Researcher: An aspartate sits beside a patch of nonpolar side chains on the strands of our target, a single-stranded DNA-binding protein from Crocinitomicaceae. The binder is a helical minibinder of 80 residues.

Target: MRIQQMNHVNLIGQMSSEPTFVEAGGKKIARFSLSTKETYLDEEGNTKDTKNWHSITAWGRWVPILEQLGTKGQALAIEGRLKSRFYNTNGKRQSFTEIEINDLVIL

Starting binder: EERRYYIAVLYYAARAYARRNGMSRESFRELERLYRRHRDDPRASFLDFVRAVKPLLGLSDGIEFVDLYAEMSARLARRQ

The two are predicted to dock like this:
């Protein structure tokens, strides 16, 4: 049911942090921030820019690519999906949203 | 649909990049051919098109391309 897939993200932007690499659940995982510039028109028709920062997680074949080529400022195009990641802090369960990469192109 | 829209944004960004970098008429024809193929194939993803366009442009300056993409996105959002 491909038309029922409601969790798909495409972004073009640049890395806003150096990638970090961690082990979780026996897998090596790369994490970095990706910034995107979004341009829109206000009520008066003036061009306005805003930046968004997105938490990106990658694993598998993307890890060695990011180890060799990933650096702050690198332009990327990505495809992925939104994922909630959970962790415990002071006995409270915390969560945040990240994008898990399905595909990536170094620009 | 959203796929076609973003493929169009990418196409216009690629054309702008090609103009700024003095690329040949053959490059513009090939770019249009790639655009039509990806626009018209519902199985083609956004990144399929990015991957096809990248070697044609050579993208010596990926940040310039990212900025042009954002600019074209804004311009296409204004079109009636």
């Amino acid at each position: 049911m491909r038309i029922q897939q409601m969790n798909h993200v495409n972004l073009i932007g640049q890395m806003s942090s150096e990638p970090t690499f961690v082990e979780a659940g026996g897998k090596k995982i790369a994490r970095f921030s990706l910034s995107t510039k979004e341009t829109y028109l206000d009520e008066e028709g003036n061009t306005k820019d805003t930046k968004n920062w997105h938490s990106i997680t990658a694993w598998g074949r993307w890890v060695p690519i990011l180890e060799q080529l990933g650096t702050k400022g690198q332009a990327l195009a990505i495809e992925g999906r939104l994922k909630s990641r959970f962790y415990n802090t002071n006995g409270k369960r915390q969560s945040f949203t990240e994008i898990e990469i399905n595909d990536l192109v170094i620009l | 649909e959203e796929r076609r829209y973003y493929i169009a944004v990418l196409y216009y960004a690629a054309r702008a990049y090609a103009r700024r970098n003095g690329m040949s008429r053959e490059s513009f024809r090939e770019l249009e051919r790639l655009y039509r193929r990806h626009r018209d194939d519902p199985r083609a993803s956004f990144l399929d098109f990015v991957r096809a366009v990248k070697p044609l442009l050579g993208l010596s300056d990926g940040i310039e391309f990212v900025d042009l993409y954002a600019e074209m996105s804004a311009r296409l959002a204004r079109r009636q």

How do they meet?

Modeller: Binder helix 3 lies against the target's A77, V105 and that aspartate, D103. Helix 4 runs past target I12 and Q14 toward K37, T39 and L41. All structures and outcomes here are computed, so they remain predictions awaiting measurement. Each trial is compared with the reference, the best design so far.

Researcher: Say we put I63→P and M72→A into the binder. Gain, loss or no real change?

Modeller: A predicted gain, and both edits enter the reference. In helix 4, I63 touches target Q14 and A75, while proline keeps only Q14. Position 72 has no lasting contact either way. Proline may suit the start of this helix, but neither edit can be credited alone.

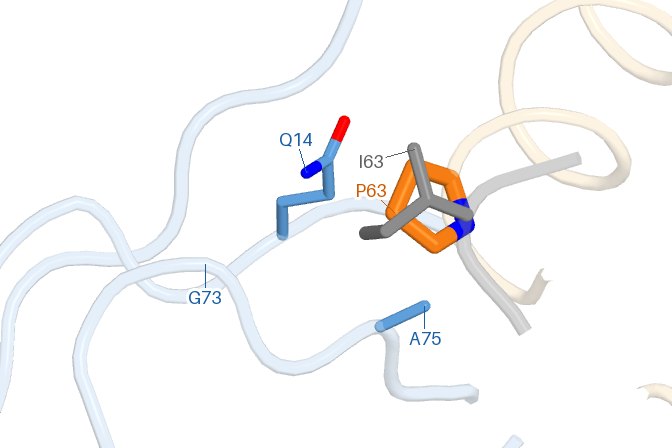
I63→P beside target Q14 and A75, with the old side chain gray, the new one orange and target residues blue. Here and below, any dashes link polar atoms that lie close in one sampled model; only those that persist from model to model count as bonds in the text.

Researcher: What is the expected outcome of F46→E, V66→Y and R78→L?

Modeller: Probably much diminished binding, with no reliable placement of the binder. In the reference, F46 rests against target N10 and I12, V66 meets target G13, and R78 hydrogen-bonds to the target's L41 backbone. Charge replacing a ring, added bulk or a missing donor could each hurt.

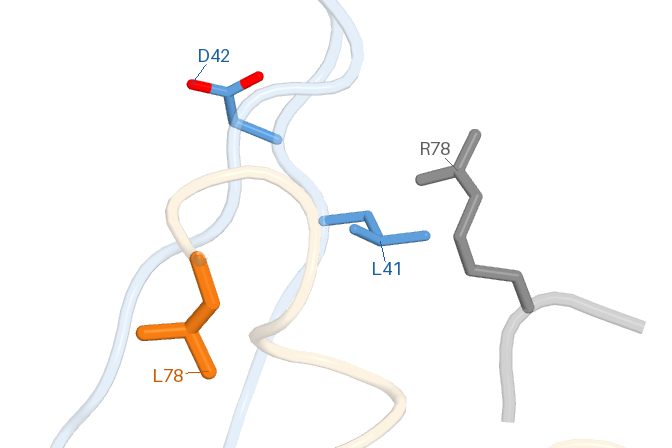
R78→L near target L41 and D42, with the variant overlaid on the earlier pose.

Researcher: Would L47→F, Y69→Q and A70→G be a step backward?

Modeller: Yes, predicted binding worsens sharply, and the docking becomes uncertain. L47 in helix 3 nestles among target residues 77 to 79 and 103 to 105, where a rigid ring may fit poorly. The helix 4 edits also remove an aromatic ring from target I12 and a methyl group from target K37.

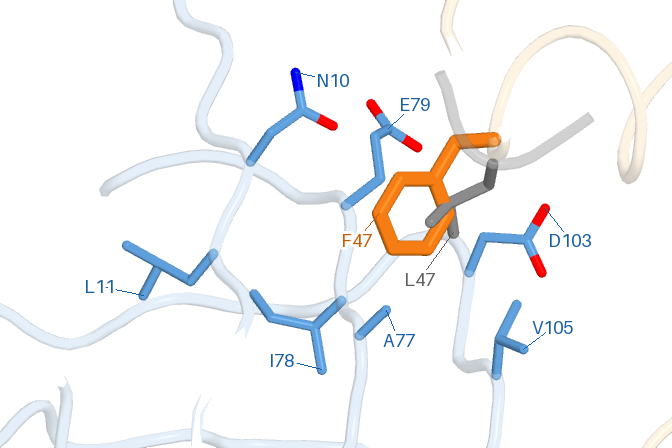
L47→F among target A77, I78, E79, D103 and V105.

Researcher: My colleague thinks L47→H with D67→Q binds more poorly than the reference. Is that true?

Modeller: The predictions side with your colleague, by a wide margin, and give no trustworthy arrangement. Histidine brings a polar ring to leucine's niche, while neutral glutamine cannot keep D67's salt bridge to target K37. Either could contribute.

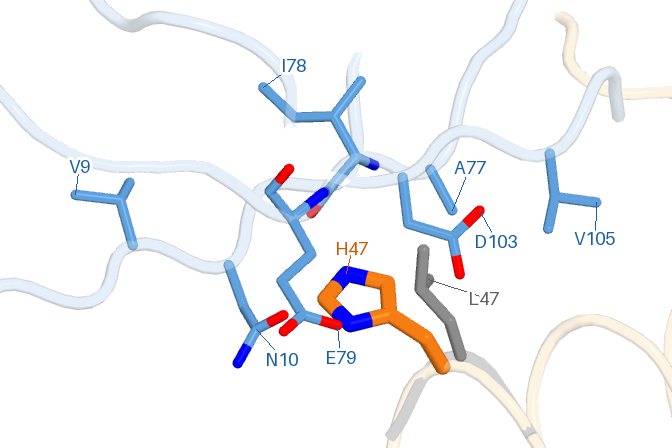
L47→H near target A77, E79, D103 and V105, superimposed on the earlier pose.

Researcher: Is a variant with L47→H, G62→W and Y69→W going to bind worse?

Modeller: Yes, far worse in the model. H47 hydrogen-bonds to target D103 but gives up target L104 and V105. W62 spreads over target I12, G13, Q14, A75 and L107, and W69 stays against I12. Binder P63 and V66 lose their contacts, and K54 its hydrogen bond, suggesting that the new rings displace their neighbours.

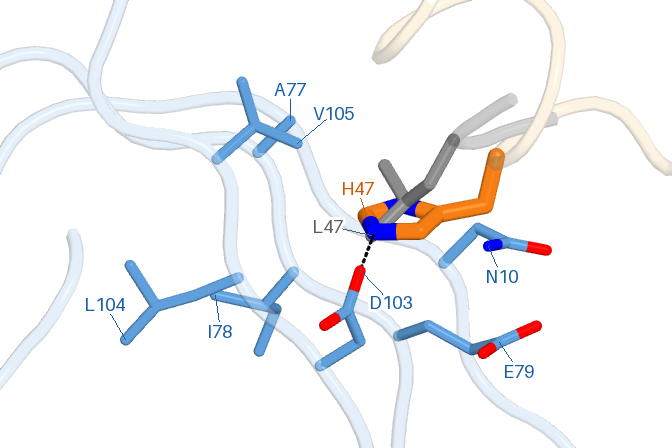
L47→H with target A77, E79, D103, L104 and V105.

Researcher: Suppose we make D67→E, A70→E and R78→W. Gain, loss or neither?

Modeller: A predicted loss. The salt bridge to target K37 moves from position 67 to 70, and W78 abandons target L41. In helix 3, V50 leaves target A77 and V105, and D48 approaches the like-charged target D103. Relocating the bridge apparently cannot offset these shifts.

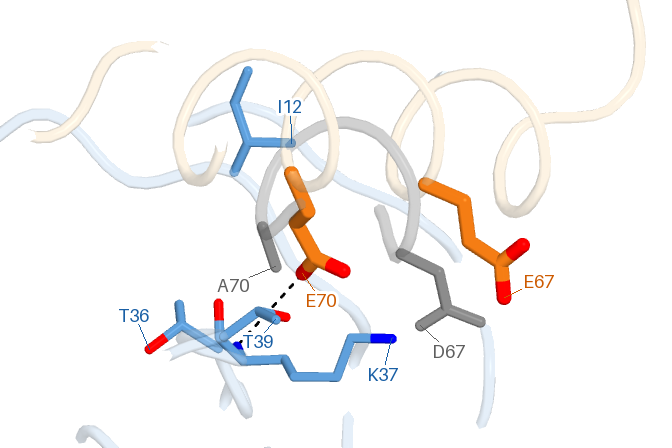
A70→E and D67→E near target K37 and T39.

Researcher: What should we expect from K54→E with F65→M?

Modeller: Probably far weaker binding, with no dependable pose. K54 in helix 3 donates a hydrogen bond to the backbone of target I106, which glutamate cannot do. F65 only grazes target I12 and L107, so I suspect the charge reversal, though the edits are not separated.

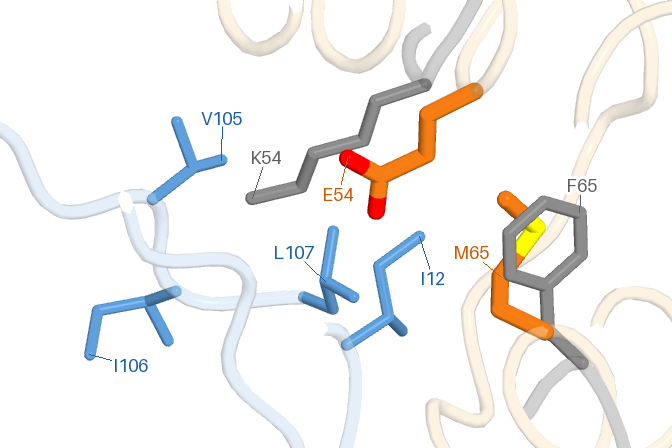
K54→E and F65→M near target I12, I106 and L107.

Researcher: Would G62→Y and E71→S set the binder back?

Modeller: Yes, a long way in predicted binding. Glycine scarcely reaches target A75 and L107, whereas tyrosine contacts both and hydrogen-bonds to the L107 backbone. Position 71 still just brushes target T39. As with tryptophan at 62, binder P63 and V66 lose target Q14 and G13, so a large ring may wedge helix 4 away.

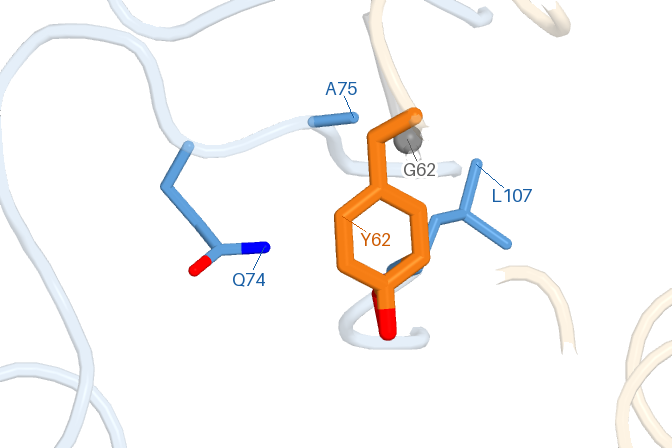
G62→Y beside target A75 and L107.

Researcher: My colleague expects poorer binding from G62→D, V66→D and E71→V. Your opinion?

Modeller: The model agrees: much poorer, and it cannot place the binder with confidence. Both aspartates in helix 4 would face an uncharged surface around target G13, A75 and L107, plausibly shedding water without finding a counter-charge. E71 has little contact to lose.

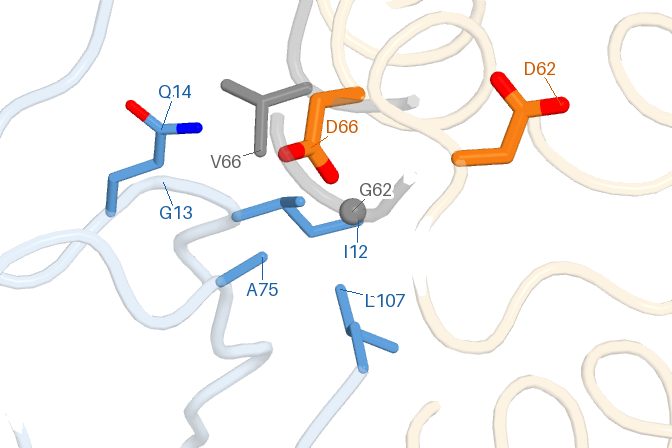
V66→D and G62→D near target I12, G13, A75 and L107.

Researcher: Will R51→N with A74→E bind worse?

Modeller: Yes, the prediction is far worse. R51 in helix 3 forms a salt bridge with target D103, hydrogen-bonds to the target's L104 backbone and leans on V105. Short, neutral asparagine keeps only a faint touch on V105. E74 retains alanine's contact with target T39, although its added charge may also matter.

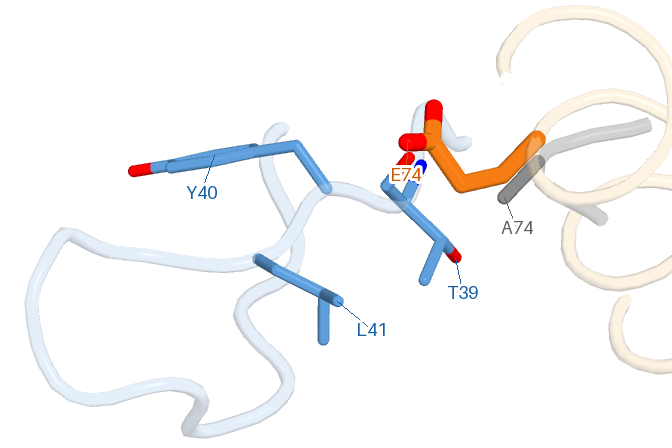
A74→E near target T39, Y40 and L41.

Researcher: Say we introduce K54→R, A70→S and E71→S. Gain, loss or no change?

Modeller: A computed loss. R54 keeps the backbone hydrogen bond to target I106 and also presses against that residue. S70 adds hydrogen bonds to target T39 and the K37 backbone. S71 leaves T39, and binder R78 loses its hydrogen bond. The contacts do not readily explain the decline.

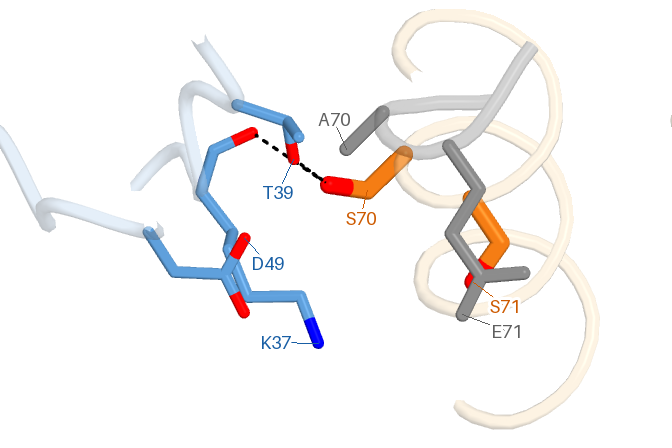
A70→S and E71→S near target K37 and T39.

Researcher: What is the likely effect of R51→Q alone?

Modeller: Probably diminished binding. Glutamine still lies against target V105, but both the D103 salt bridge and the L104 backbone hydrogen bond disappear. As a single edit, this is good evidence that arginine's charge and reach matter here.

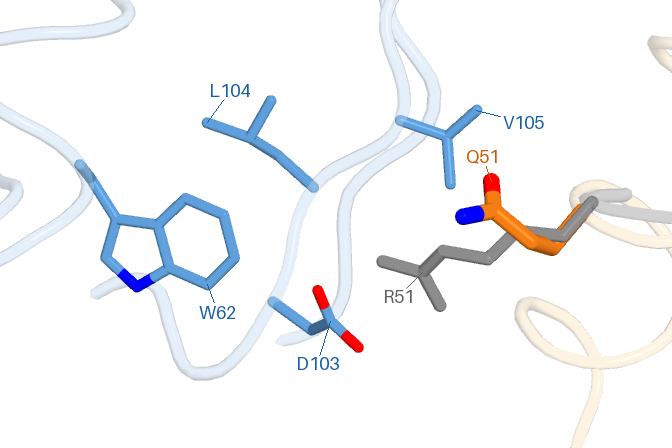
R51→Q beside target D103, L104 and V105.

Researcher: Would L59→D, D67→E and A70→G be a step backward?

Modeller: Yes, a large one in the predictions. L59, in the loop before helix 4, covers target L107, and aspartate loses that nonpolar contact. E67 preserves the salt bridge to target K37, but G70 no longer touches it. Binder R51, K54 and R78 all lose their hydrogen bonds to the target backbone, suggesting a wider loosening.

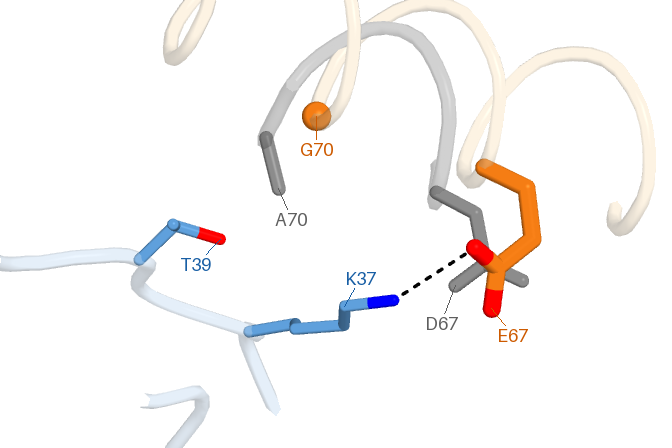
D67→E and A70→G near target K37 and T39.

Researcher: Is my colleague right that V50→E binds more poorly?

Modeller: Yes, predicted binding falls steeply, and no credible pose emerges. V50 in helix 3 sits against target A77 and V105. Burying a carboxylate between these nonpolar groups is probably costly, and no other edit shares the blame.

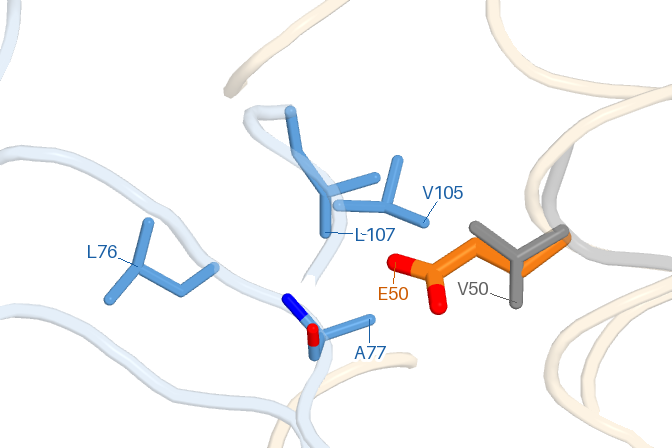
V50→E near target A77, V105 and L107, laid over the earlier pose.

Researcher: Does binding suffer with L10→I, L47→V and A70→M?

Modeller: Yes, it is expected to be far worse. I10 in helix 1 still just skims target I12, V47 keeps leucine's partners, and M70 stays against target K37. However, binder V66 loses target G13, A74 loses target T39, and D48 nears target D103. A shorter residue at 47 or a bulkier one at 70 could be shifting the helices.

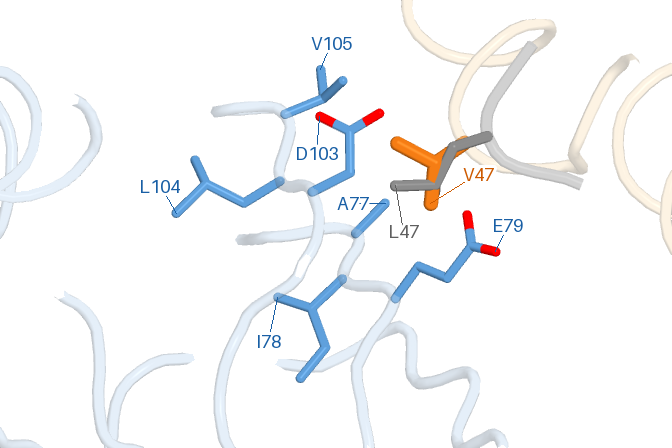
L47→V among target A77, I78, E79, D103 and V105.

Researcher: Suppose we make L56→A. Gain, loss or no real change?

Modeller: A predicted gain, so A56 joins the reference. Neither residue at this helix 3 position makes lasting contact with the target, so the interface offers no explanation; an effect on the binder's own fold is possible. Binder R78 loses its hydrogen bond to target L41 here too, which suggests that bond is dispensable.

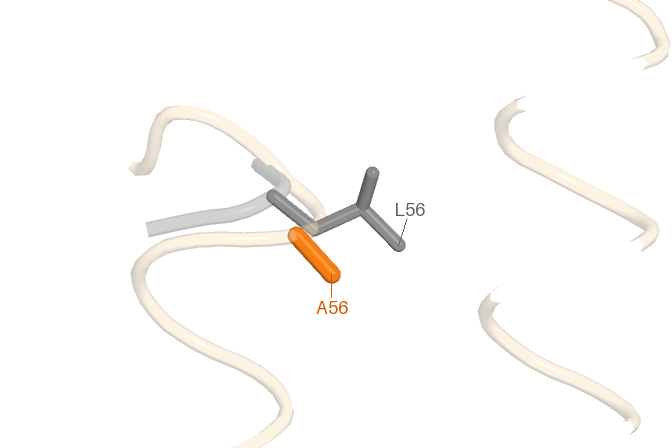
L56→A, with no target residue near enough to be drawn.

Researcher: What outcome do you expect for R51→H with L59→A?

Modeller: Probably weaker binding. H51 hydrogen-bonds to target D103 and touches V105, but lacks arginine's salt bridge and its bond to the L104 backbone. A59 falls short of target L107, which binder K54 now touches. This fits the other replacements at both positions, without showing which edit costs more.

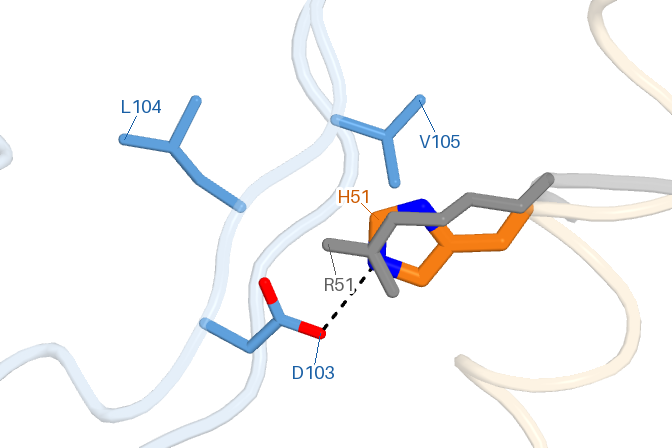
R51→H beside target D103, L104 and V105.

Researcher: Would Y6→L, L47→M and A74→G be a step backward?

Modeller: No, a step forward in predicted binding, and all three are kept. L6 in helix 1 meets target N10, where tyrosine has no steady contact. M47 keeps all of leucine's partners, perhaps helped by its flexible, unbranched chain. G74 nearly lets go of target T39, while binder V66 gains target Q14 and A75. The credit cannot be divided among the edits.

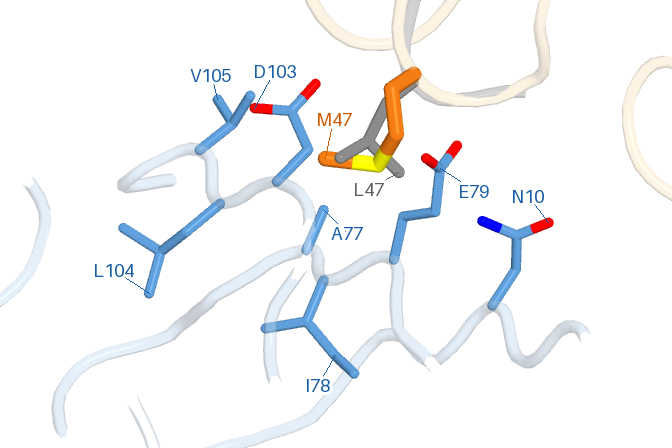
L47→M among target A77, I78, E79, D103, L104 and V105.

Researcher: Which design comes out best overall?

Modeller: That one, carrying Y6→L, L47→M, L56→A, I63→P, M72→A and A74→G. It is predicted to bind far better than the start, with a confidently modelled interface.

Final binder: EERRYLIAVLYYAARAYARRNGMSRESFRELERLYRRHRDDPRASFMDFVRAVKPALGLSDGPEFVDLYAEASGRLARRQ

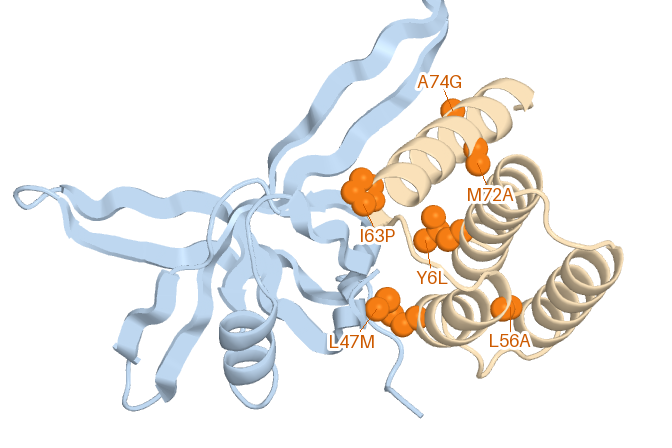
The final complex, with the target pale blue, the binder pale orange and side chains that differ from the start as orange spheres.

Researcher: So what does this target want from a binder?

Modeller: The predictions favor a nonpolar centre flanked by well-placed charges. On helix 3, that means methionine or leucine at 47 and a small hydrophobe at 50, against target A77 and V105. Arginine at 51 pairs with target D103 and reaches the L104 backbone. The single edits make 50 and 51 the clearest cases.

Less directly, they favor F46 and Y69 on target I12, L6 by target N10, lysine at 54 for the target's I106 backbone, and L59 on target L107. On helix 4, compact residues at 62, 63, 66 and 70 appear to let it lie close, with D67 pairing with target K37. Away from the interface, alanine is preferred to leucine at 56.

Avoid acids facing the nonpolar patches, rings at 47 or 62, and shorter neutral replacements for R51. Be wary, too, of new contacts that come at the expense of existing ones: several variants add hydrogen bonds and are still predicted to bind worse.